Target, a GntR family transcriptional regulator from Sphingobacteriaceae: MFPYKNVINIDKDSKMAVYIQIANAIVNGIRNGTLKAGTHLPGSRELARILSVHRKTVIAAYDELDAQGWINIFPRRYVAVSERIPSLNPRKWNPQTA

Starting minibinder, 78 residues: SVMRILIRLYRIFIRGIENGDFDLALEAGRTAKRLKYRAIMSTEDERFRSFLKNFYSRVTRMLRPLLEESFDEMEENQ

The predicted pose of the binder on its target:
């Protein structure tokens, strides 16, 4: 099992939004191969408990990862690492603001 | 064109919400967000990029309650 608590180090004093920190850490796990294609991710409540963050912060991170194509949200079923990993490096990436 | 596809996806998204077809709305909204994300990354036109970002933000805001309900149902079976 991917060690979310040990790998995702949230800095609440950072200028970077926490949901972006979570998303970036998950992307790093996917890119370095520790989170393999098709791996199921925890539900939003479970990951929120593991990371001591609000559930809505996890949903925002998953929404961003899905929009970028790193994971797939299968409605009412599960969330999993995409079988087709993105290779795009954004020229001018600007994080989604809600 | 990308804009034409986005407009069609947005219409499907809105119709899904209006008809209570939340599976259709989720799928159309998520597809539109992925296409907008790719378009934002590939355009050099700052006005078009700004338009896409605003549109992306609006779709995200409207989509979020549906995602929350989806996660509620997903985790109710856990």
């Amino acid at each position: 099992m991917f060690p979310y608590k040990n790998v995702i180090n949230i800095d609440k004093d950072s200028k970077m939004a926490v949901y972006i920190q979570i998303a970036n850490a998950i992307v790093n796990g996917i890119r370095n191969g520790t989170l393999k294609a098709g791996t199921h991710l925890p539900g939003s409540r479970e990951l929120a408990r593991i990371l001591s963050v609000h559930r809505k912060t996890v949903i925002a991170a998953y929404d961003e990862l899905d929009a970028q194509g790193w994971i797939n949200i299968f409605p009412r079923r599960y969330v999993a690492v995409s079988e087709r990993i993105p290779s795009l490096n954004p020229r001018k990436w600007n994080p989604q603001t809600a | 064109s990308v804009m034409r596809i986005l407009i069609r996806l947005y219409r499907i998204f809105i119709r899904g919400i209006e008809n209570g077809d939340f599976d259709l709305a989720l799928e159309a909204g998520r597809t539109a967000k992925r296409l907008k994300y790719r378009a934002i990354m590939s355009t050099e036109d700052e006005r078009f990029r700004s338009f896409l970002k605003n549109f992306y933000s609006r779709v995200t805001r409207m989509l979020r309650p549906l995602l929350e309900e989806s996660f509620d149902e997903m985790e109710e079976n856990q």

The site on the target combined a basic patch (Arg45, Arg55), an acidic helical stretch (Asp63, Glu64, Asp66), hydrophobic residues (Ile59, Tyr62, Ile73, Val79) and loops bearing Arg76 and Trp93. The binder met it with helices 2 and 3. All structures and binding outcomes here were computed, not measured in a laboratory.

## Round 1

Asp23Asn, Met41Gln and Glu73Pro were classified as strongly affinity-reducing in the prediction. No reliable complex emerged. Binder Asp23 and Glu73 had formed salt bridges with target Arg76, while Met41 had lain against target Lys92 and Trp93. Lost charges or a proline disrupting helix 3 could have been responsible.

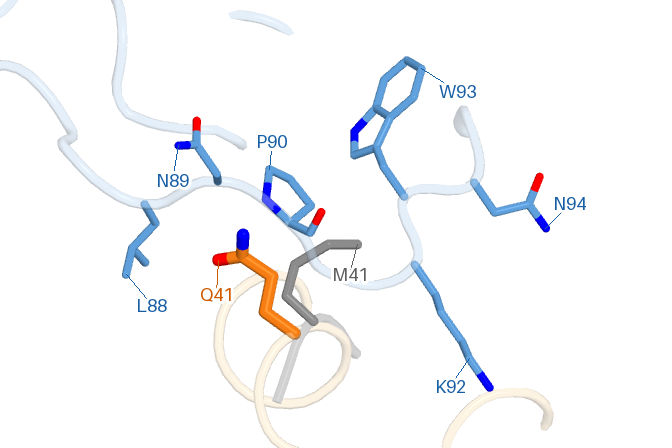
Met41Gln, overlaid on the earlier pose near target Lys92 and Trp93, with the old side chain gray, the new orange and target residues blue. Dashes in these pictures mark polar contacts in a single prediction; the text goes by what most predictions agree on, which may be fewer bonds.

## Round 2

Tyr37Phe, Glu73Asn and Met74Asp amounted to a large predicted setback, with no dependable pose. Binder Tyr37 had rested on target Gln68 and Trp93, Glu73 had paired with target Arg76, and Met74 had covered target Arg76 through Val79. Aspartate may have suited that packing role poorly, though no change was isolated.

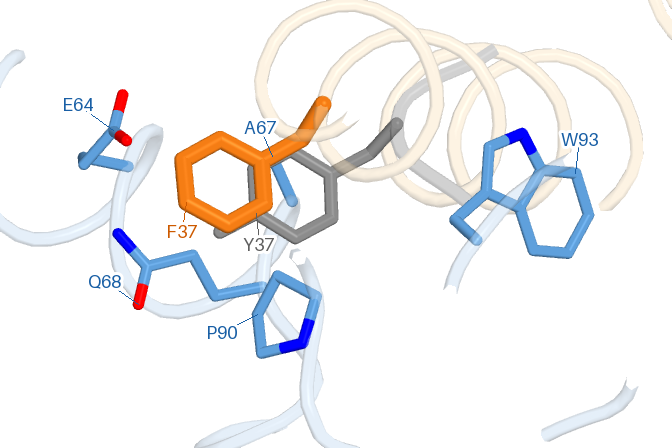
Tyr37Phe near target Gln68 and Trp93.

## Round 3

Leu26Ile, Lys33Glu and Tyr37His sent predicted affinity sharply down, leaving the pose uncertain. Binder Leu26 had touched target Pro75, and Lys33 had formed a salt bridge with target Asp63. Reversing that charge plausibly brought repulsion, although the other changes may have contributed.

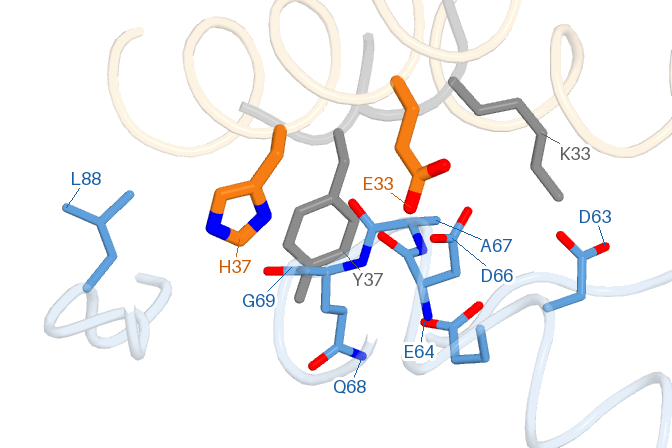
Tyr37His and Lys33Glu, overlaid on the earlier pose near target Asp63 and Gln68.

## Round 4

Met74Ile presumably made the binder inferior to the working design. Isoleucine, in helix 3, kept contact with target Arg76, Arg77 and Tyr78 but lost Val79. A backbone hydrogen bond appeared between binder Glu68 and target Arg55. Methionine's unbranched, flexible chain may have fitted this surface better.

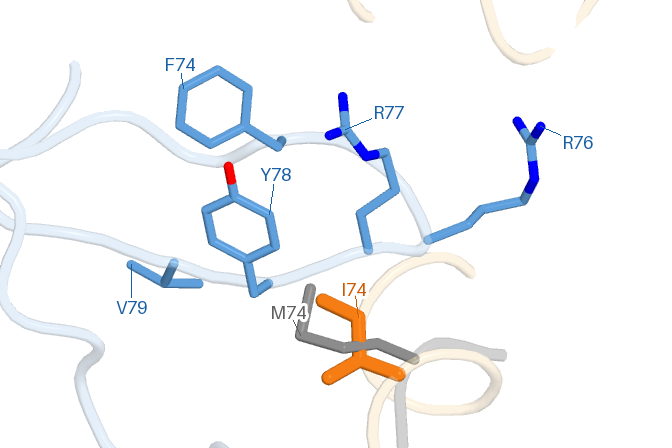
Met74Ile beside target Arg76, Arg77, Tyr78 and Val79.

## Round 5

Tyr56Gln, Leu67Val and Glu75Tyr gave a much worse predicted binder that could not be placed reliably. Binder Tyr56 had hydrogen-bonded to target Glu64, and Leu67 had touched target Asp63. Glu75 had bonded to target Ser44, Arg45 and Arg55, making loss of its carboxylate a likely contributor.

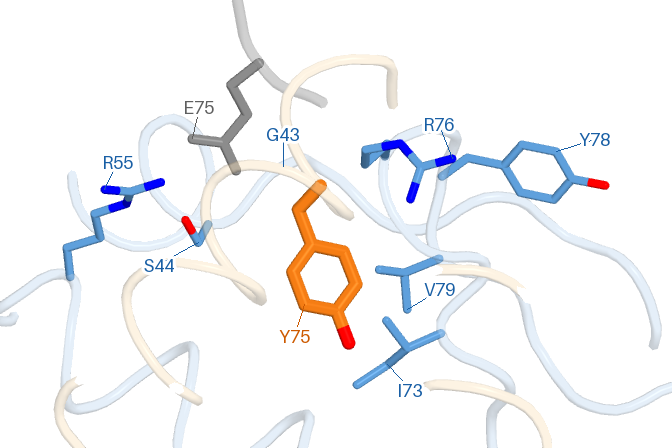
Glu75Tyr, overlaid on the earlier pose near target Ser44 and Arg55.

## Round 6

With Arg34Lys, Lys53Gln and Asp72Gln, the binder was predicted to be far better, and it became the working design. Binder Lys34 kept the salt bridge to target Asp66 but lost arginine's hydrogen bonds to that residue's backbone and to target Asn72. Gln72 gave up salt bridges to target Arg45 and Arg55, only grazing the latter. Position 53 had no stable contact either way, and binder Met74 lost target Val79. These losses did not explain the gain.

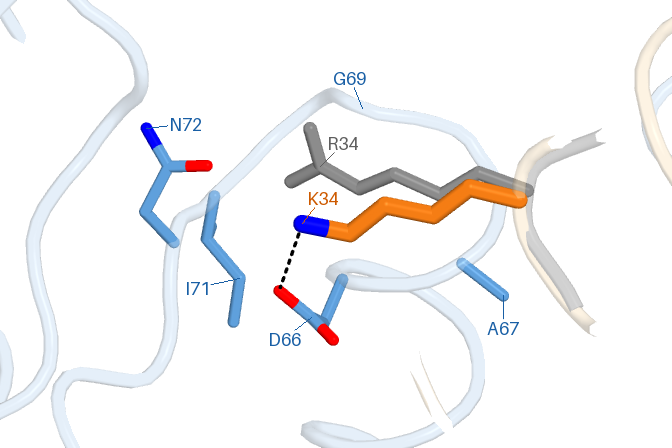
Arg34Lys near target Asp66, Ala67 and Asn72.

## Round 7

Tyr37Leu was predicted to be strongly affinity-reducing. In the working design, this helix 2 tyrosine both touched and hydrogen-bonded to target Gln68. Leucine kept only the packing, suggesting that a small aliphatic group could not replace the broad, polar-tipped ring.

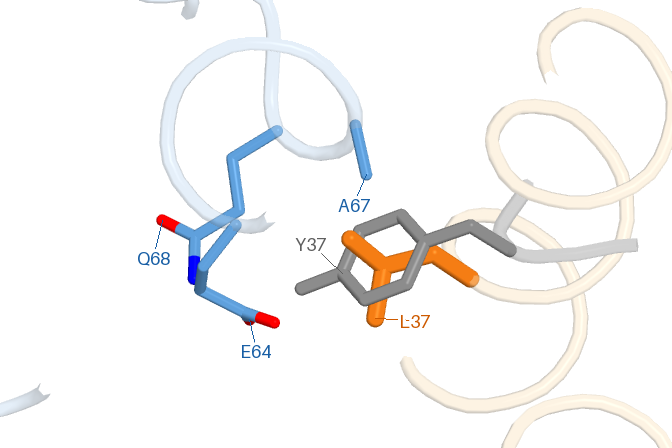
Tyr37Leu beside target Gln68.

## Round 8

Tyr37Val, Leu63Glu and Glu68Asp were a major modelled setback, yielding no trustworthy complex. Binder position 37 again lost its ring, and position 63 brought an acid near target Asp63. Binder Glu68, which had lain against target Lys56 and Ile59, was shortened. Any of these could have mattered.

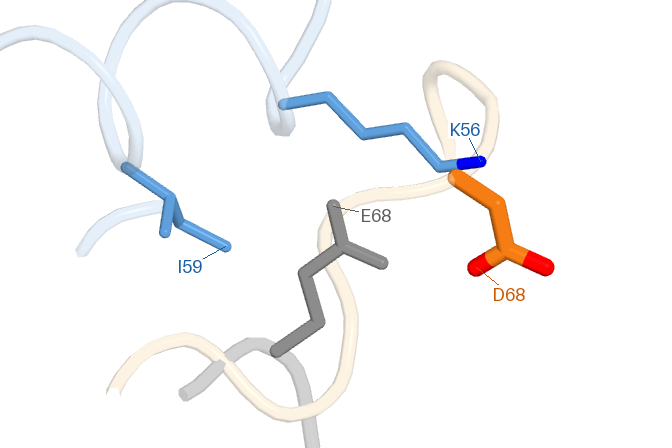
Glu68Asp, overlaid on the earlier pose near target Lys56 and Ile59.

## Round 9

Met74Ile, now in the round 6 design, drove computed affinity far down. Contacts with target Arg76 through Tyr78 persisted and the backbone hydrogen bond to target Arg55 reappeared, but binder Glu75 stopped packing against target Ser44. Target Val79 was already out of contact, so branching that unsettled the helix end seemed a better explanation for both isoleucine results.

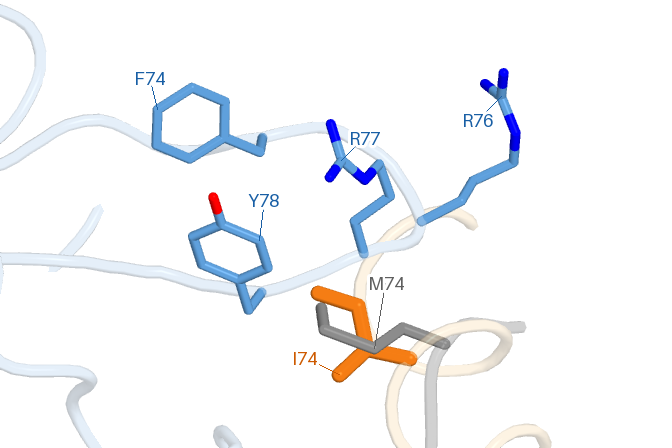
Met74Ile beside target Arg76, Arg77 and Tyr78.

## Round 10

Lys36Glu was expected to make the binder superior to the working design, and was carried forward. Neither side chain at this helix 2 position held a target contact. However, binder Gln53 and Tyr56 now reached target Trp93, while Tyr37 touched it too and lost its hydrogen bond to target Gln68. The benefit was probably indirect, perhaps through altered charge balance within the binder.

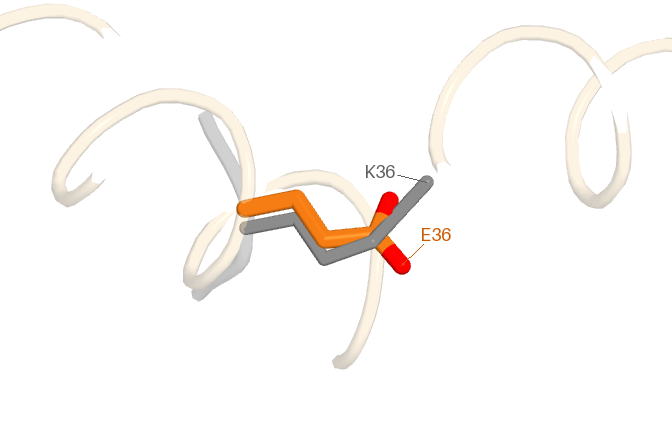
Lys36Glu, with no target residue close enough to draw.

## Round 11

Asp23Trp, Tyr37Thr and Tyr56Met produced a far worse predicted binder with no convincing pose. The changes removed the acid facing target Arg76 and both binder rings touching target Trp93. Their separate costs remained unknown.

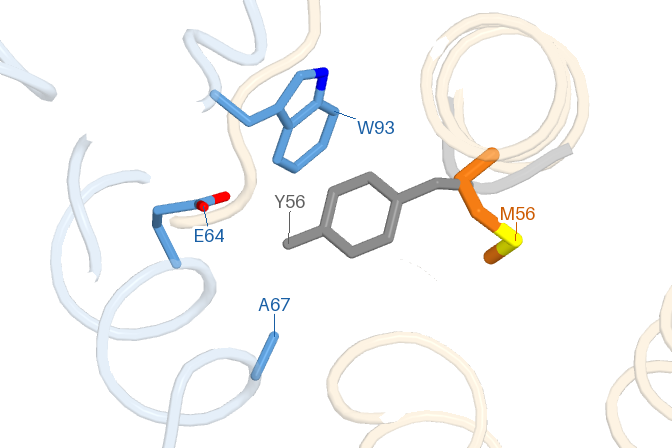
Tyr56Met, overlaid on the earlier pose near target Glu64, Ala67 and Trp93.

## Round 12

Glu68Gln left the binder likely on par with the working design and was not kept. Glutamine lay against target Lys56 and Ile59 just as glutamate had, suggesting that this helix 3 position did not need its charge.

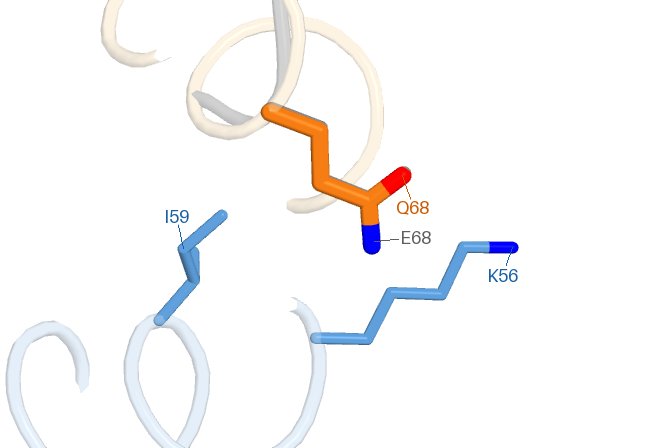
Glu68Gln beside target Lys56 and Ile59.

## Round 13

Lys33Arg, Lys34Gln and Leu67Phe were classed as strongly affinity-reducing in the model, and no clear pose emerged. The binder lysines had paired with target Asp63 and Asp66, while Leu67 had touched target Asp63 and Ile73. Lost charge at 34 or extra bulk at 33 or 67 might have disturbed the fit.

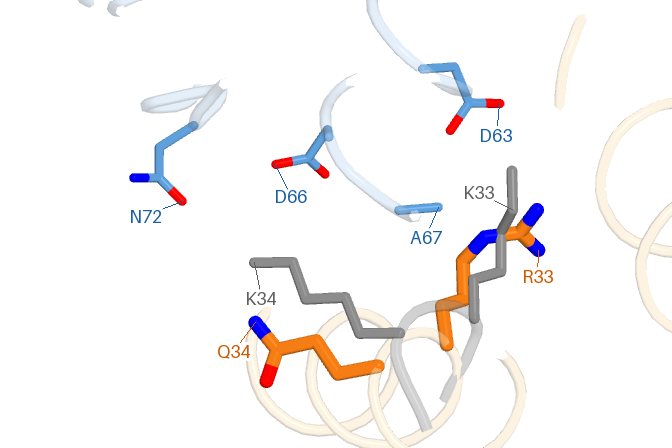
Lys34Gln and Lys33Arg, overlaid on the earlier pose near target Asp63 and Asp66.

## Round 14

Asp23Glu came out neutral in the prediction and was set aside. The salt bridge from helix 2 to target Arg76 survived, the flexible arginine apparently accommodating either length of acid.

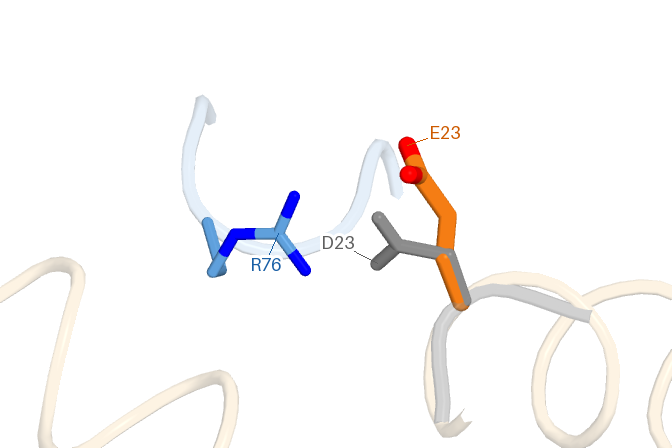
Asp23Glu beside target Arg76.

## Round 15

Ser57Trp left predicted affinity flat and was not adopted. The helix 3 serine had only brushed target Ala98, whereas tryptophan lay against target Pro95 and Gln96. Binder Glu75 also gained packing with target Arg45. Extra contact with the target's possibly mobile tail seemed to offer little.

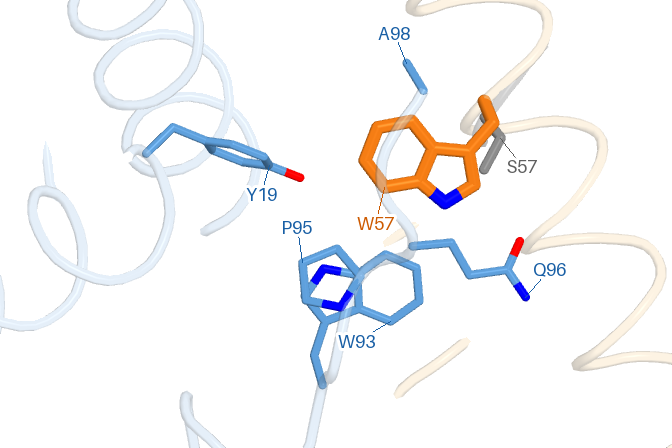
Ser57Trp near target Pro95, Gln96 and Ala98.

## Round 16

Asn54Arg, Arg64Met and Glu73Leu presumably left binding level with the working design, which was retained. Binder Met64 traded a salt bridge with target Asp63 for packing on target Ile59, still touching Ala60. Leu73 stayed against target Arg76, and Arg54 found no lasting partner. Binder Tyr56 gained packing on target Glu64, while Leu67 lost target Ile73 and Gln72 lost a hydrogen bond to target Arg55. Gains and losses may have cancelled.

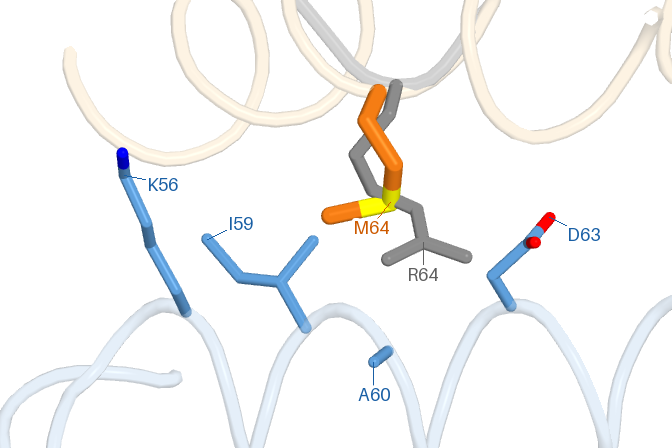
Arg64Met near target Ile59, Ala60 and Asp63.

## Round 17

Tyr37Leu, Tyr56Met and Arg64Ala made a much worse binder in the model. Binder Leu37 touched target Ala67 and Gln68 but not Trp93. Met56 lost target Trp93 and the hydrogen bond to Glu64, and Ala64 held no contact. Binder Gln53 also left target Trp93, and Leu67 left target Ile73. Round 7 suggested that Tyr37Leu accounted for part of the decline.

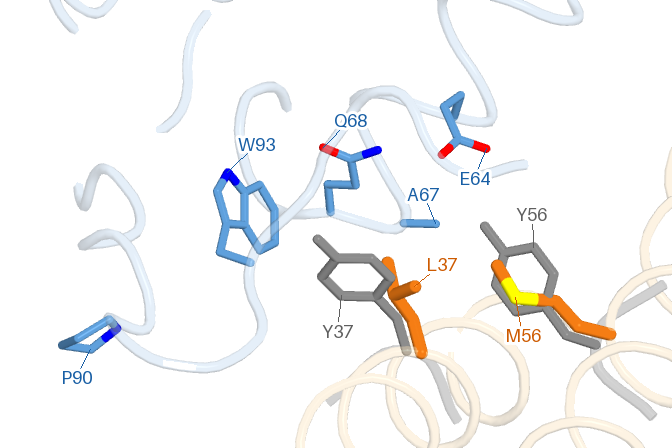
Tyr37Leu and Tyr56Met near target Glu64, Gln68 and Trp93.

## Round 18

Thr60Ile was predicted to be far poorer than the working design. The helix 3 threonine had only skimmed target Asp63, and isoleucine made no stable contact. Binder Glu75 gained packing on target Arg45, but Tyr37 lost target Trp93 and Tyr56 lost target Ala67. The larger nonpolar group may have shifted the helices.

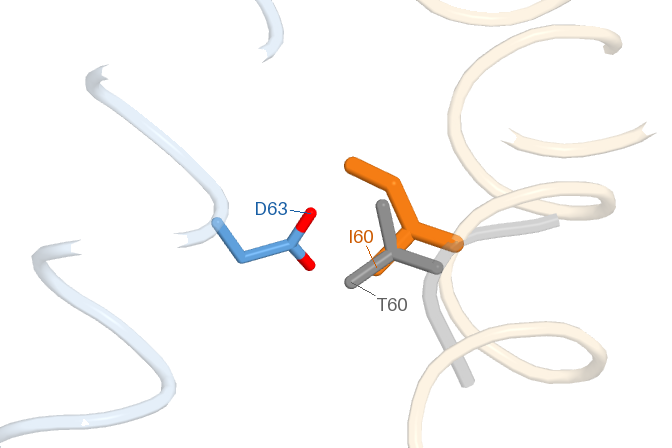
Thr60Ile near target Asp63.

## Round 19

Lys33Tyr was computed to be strongly affinity-reducing, with no credible pose. The helix 2 lysine had paired with target Asp63 and lain against target Ala67. A bulky neutral ring probably matched this acidic stretch poorly.

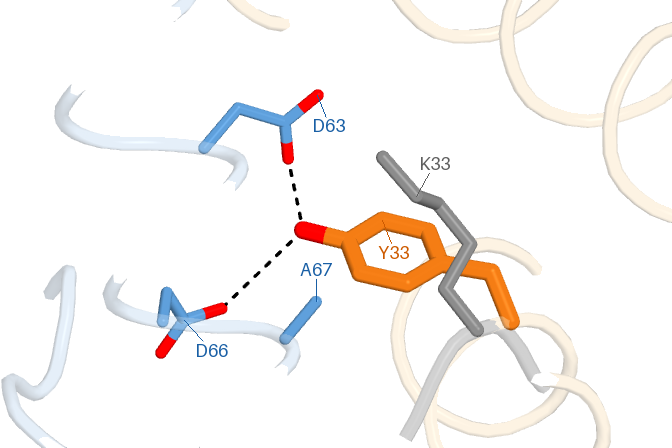
Lys33Tyr near target Asp63, Asp66 and Ala67.

## The resulting design

The best design came from round 10 and carried Arg34Lys, Lys36Glu, Lys53Gln and Asp72Gln. It had a confidently modelled interface and was predicted to bind far better than the start.

Final sequence: SVMRILIRLYRIFIRGIENGDFDLALEAGRTAKKLEYRAIMSTEDERFRSFLQNFYSRVTRMLRPLLEESFQEMEENQ

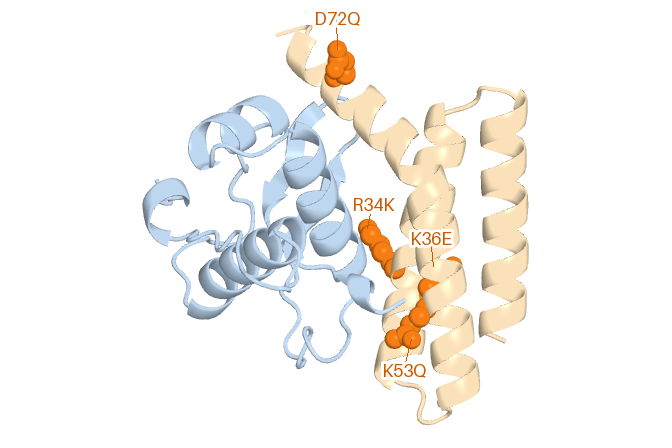
The final complex, target pale blue and binder pale orange, with side chains differing from the start as orange spheres.

## What the target wanted

The predictions favored basic binder residues along the target's acidic helix: Lys33 facing Asp63, with Arg30 and Lys34 facing Asp66. They also favored tyrosines at binder positions 37 and 56 beside target Trp93, although Tyr56 was never changed alone.

Near the binder's end, the favored design placed Phe71 against target Ile59, Tyr62, Ile73 and Val79, Met74 along target Arg76 through Tyr78, and Glu75 against target Ser44 and Arg55. Phe71 and Arg30 were never varied, so only their contacts supported them. Glu36 helped without touching the target.

The predictions tolerated either acid at binder position 23, glutamine at 68, tryptophan at 57 and, in combination, Arg54, Met64 and Leu73. The clearest things to avoid were tyrosine at 33, leucine at 37 and isoleucine at 60 or 74.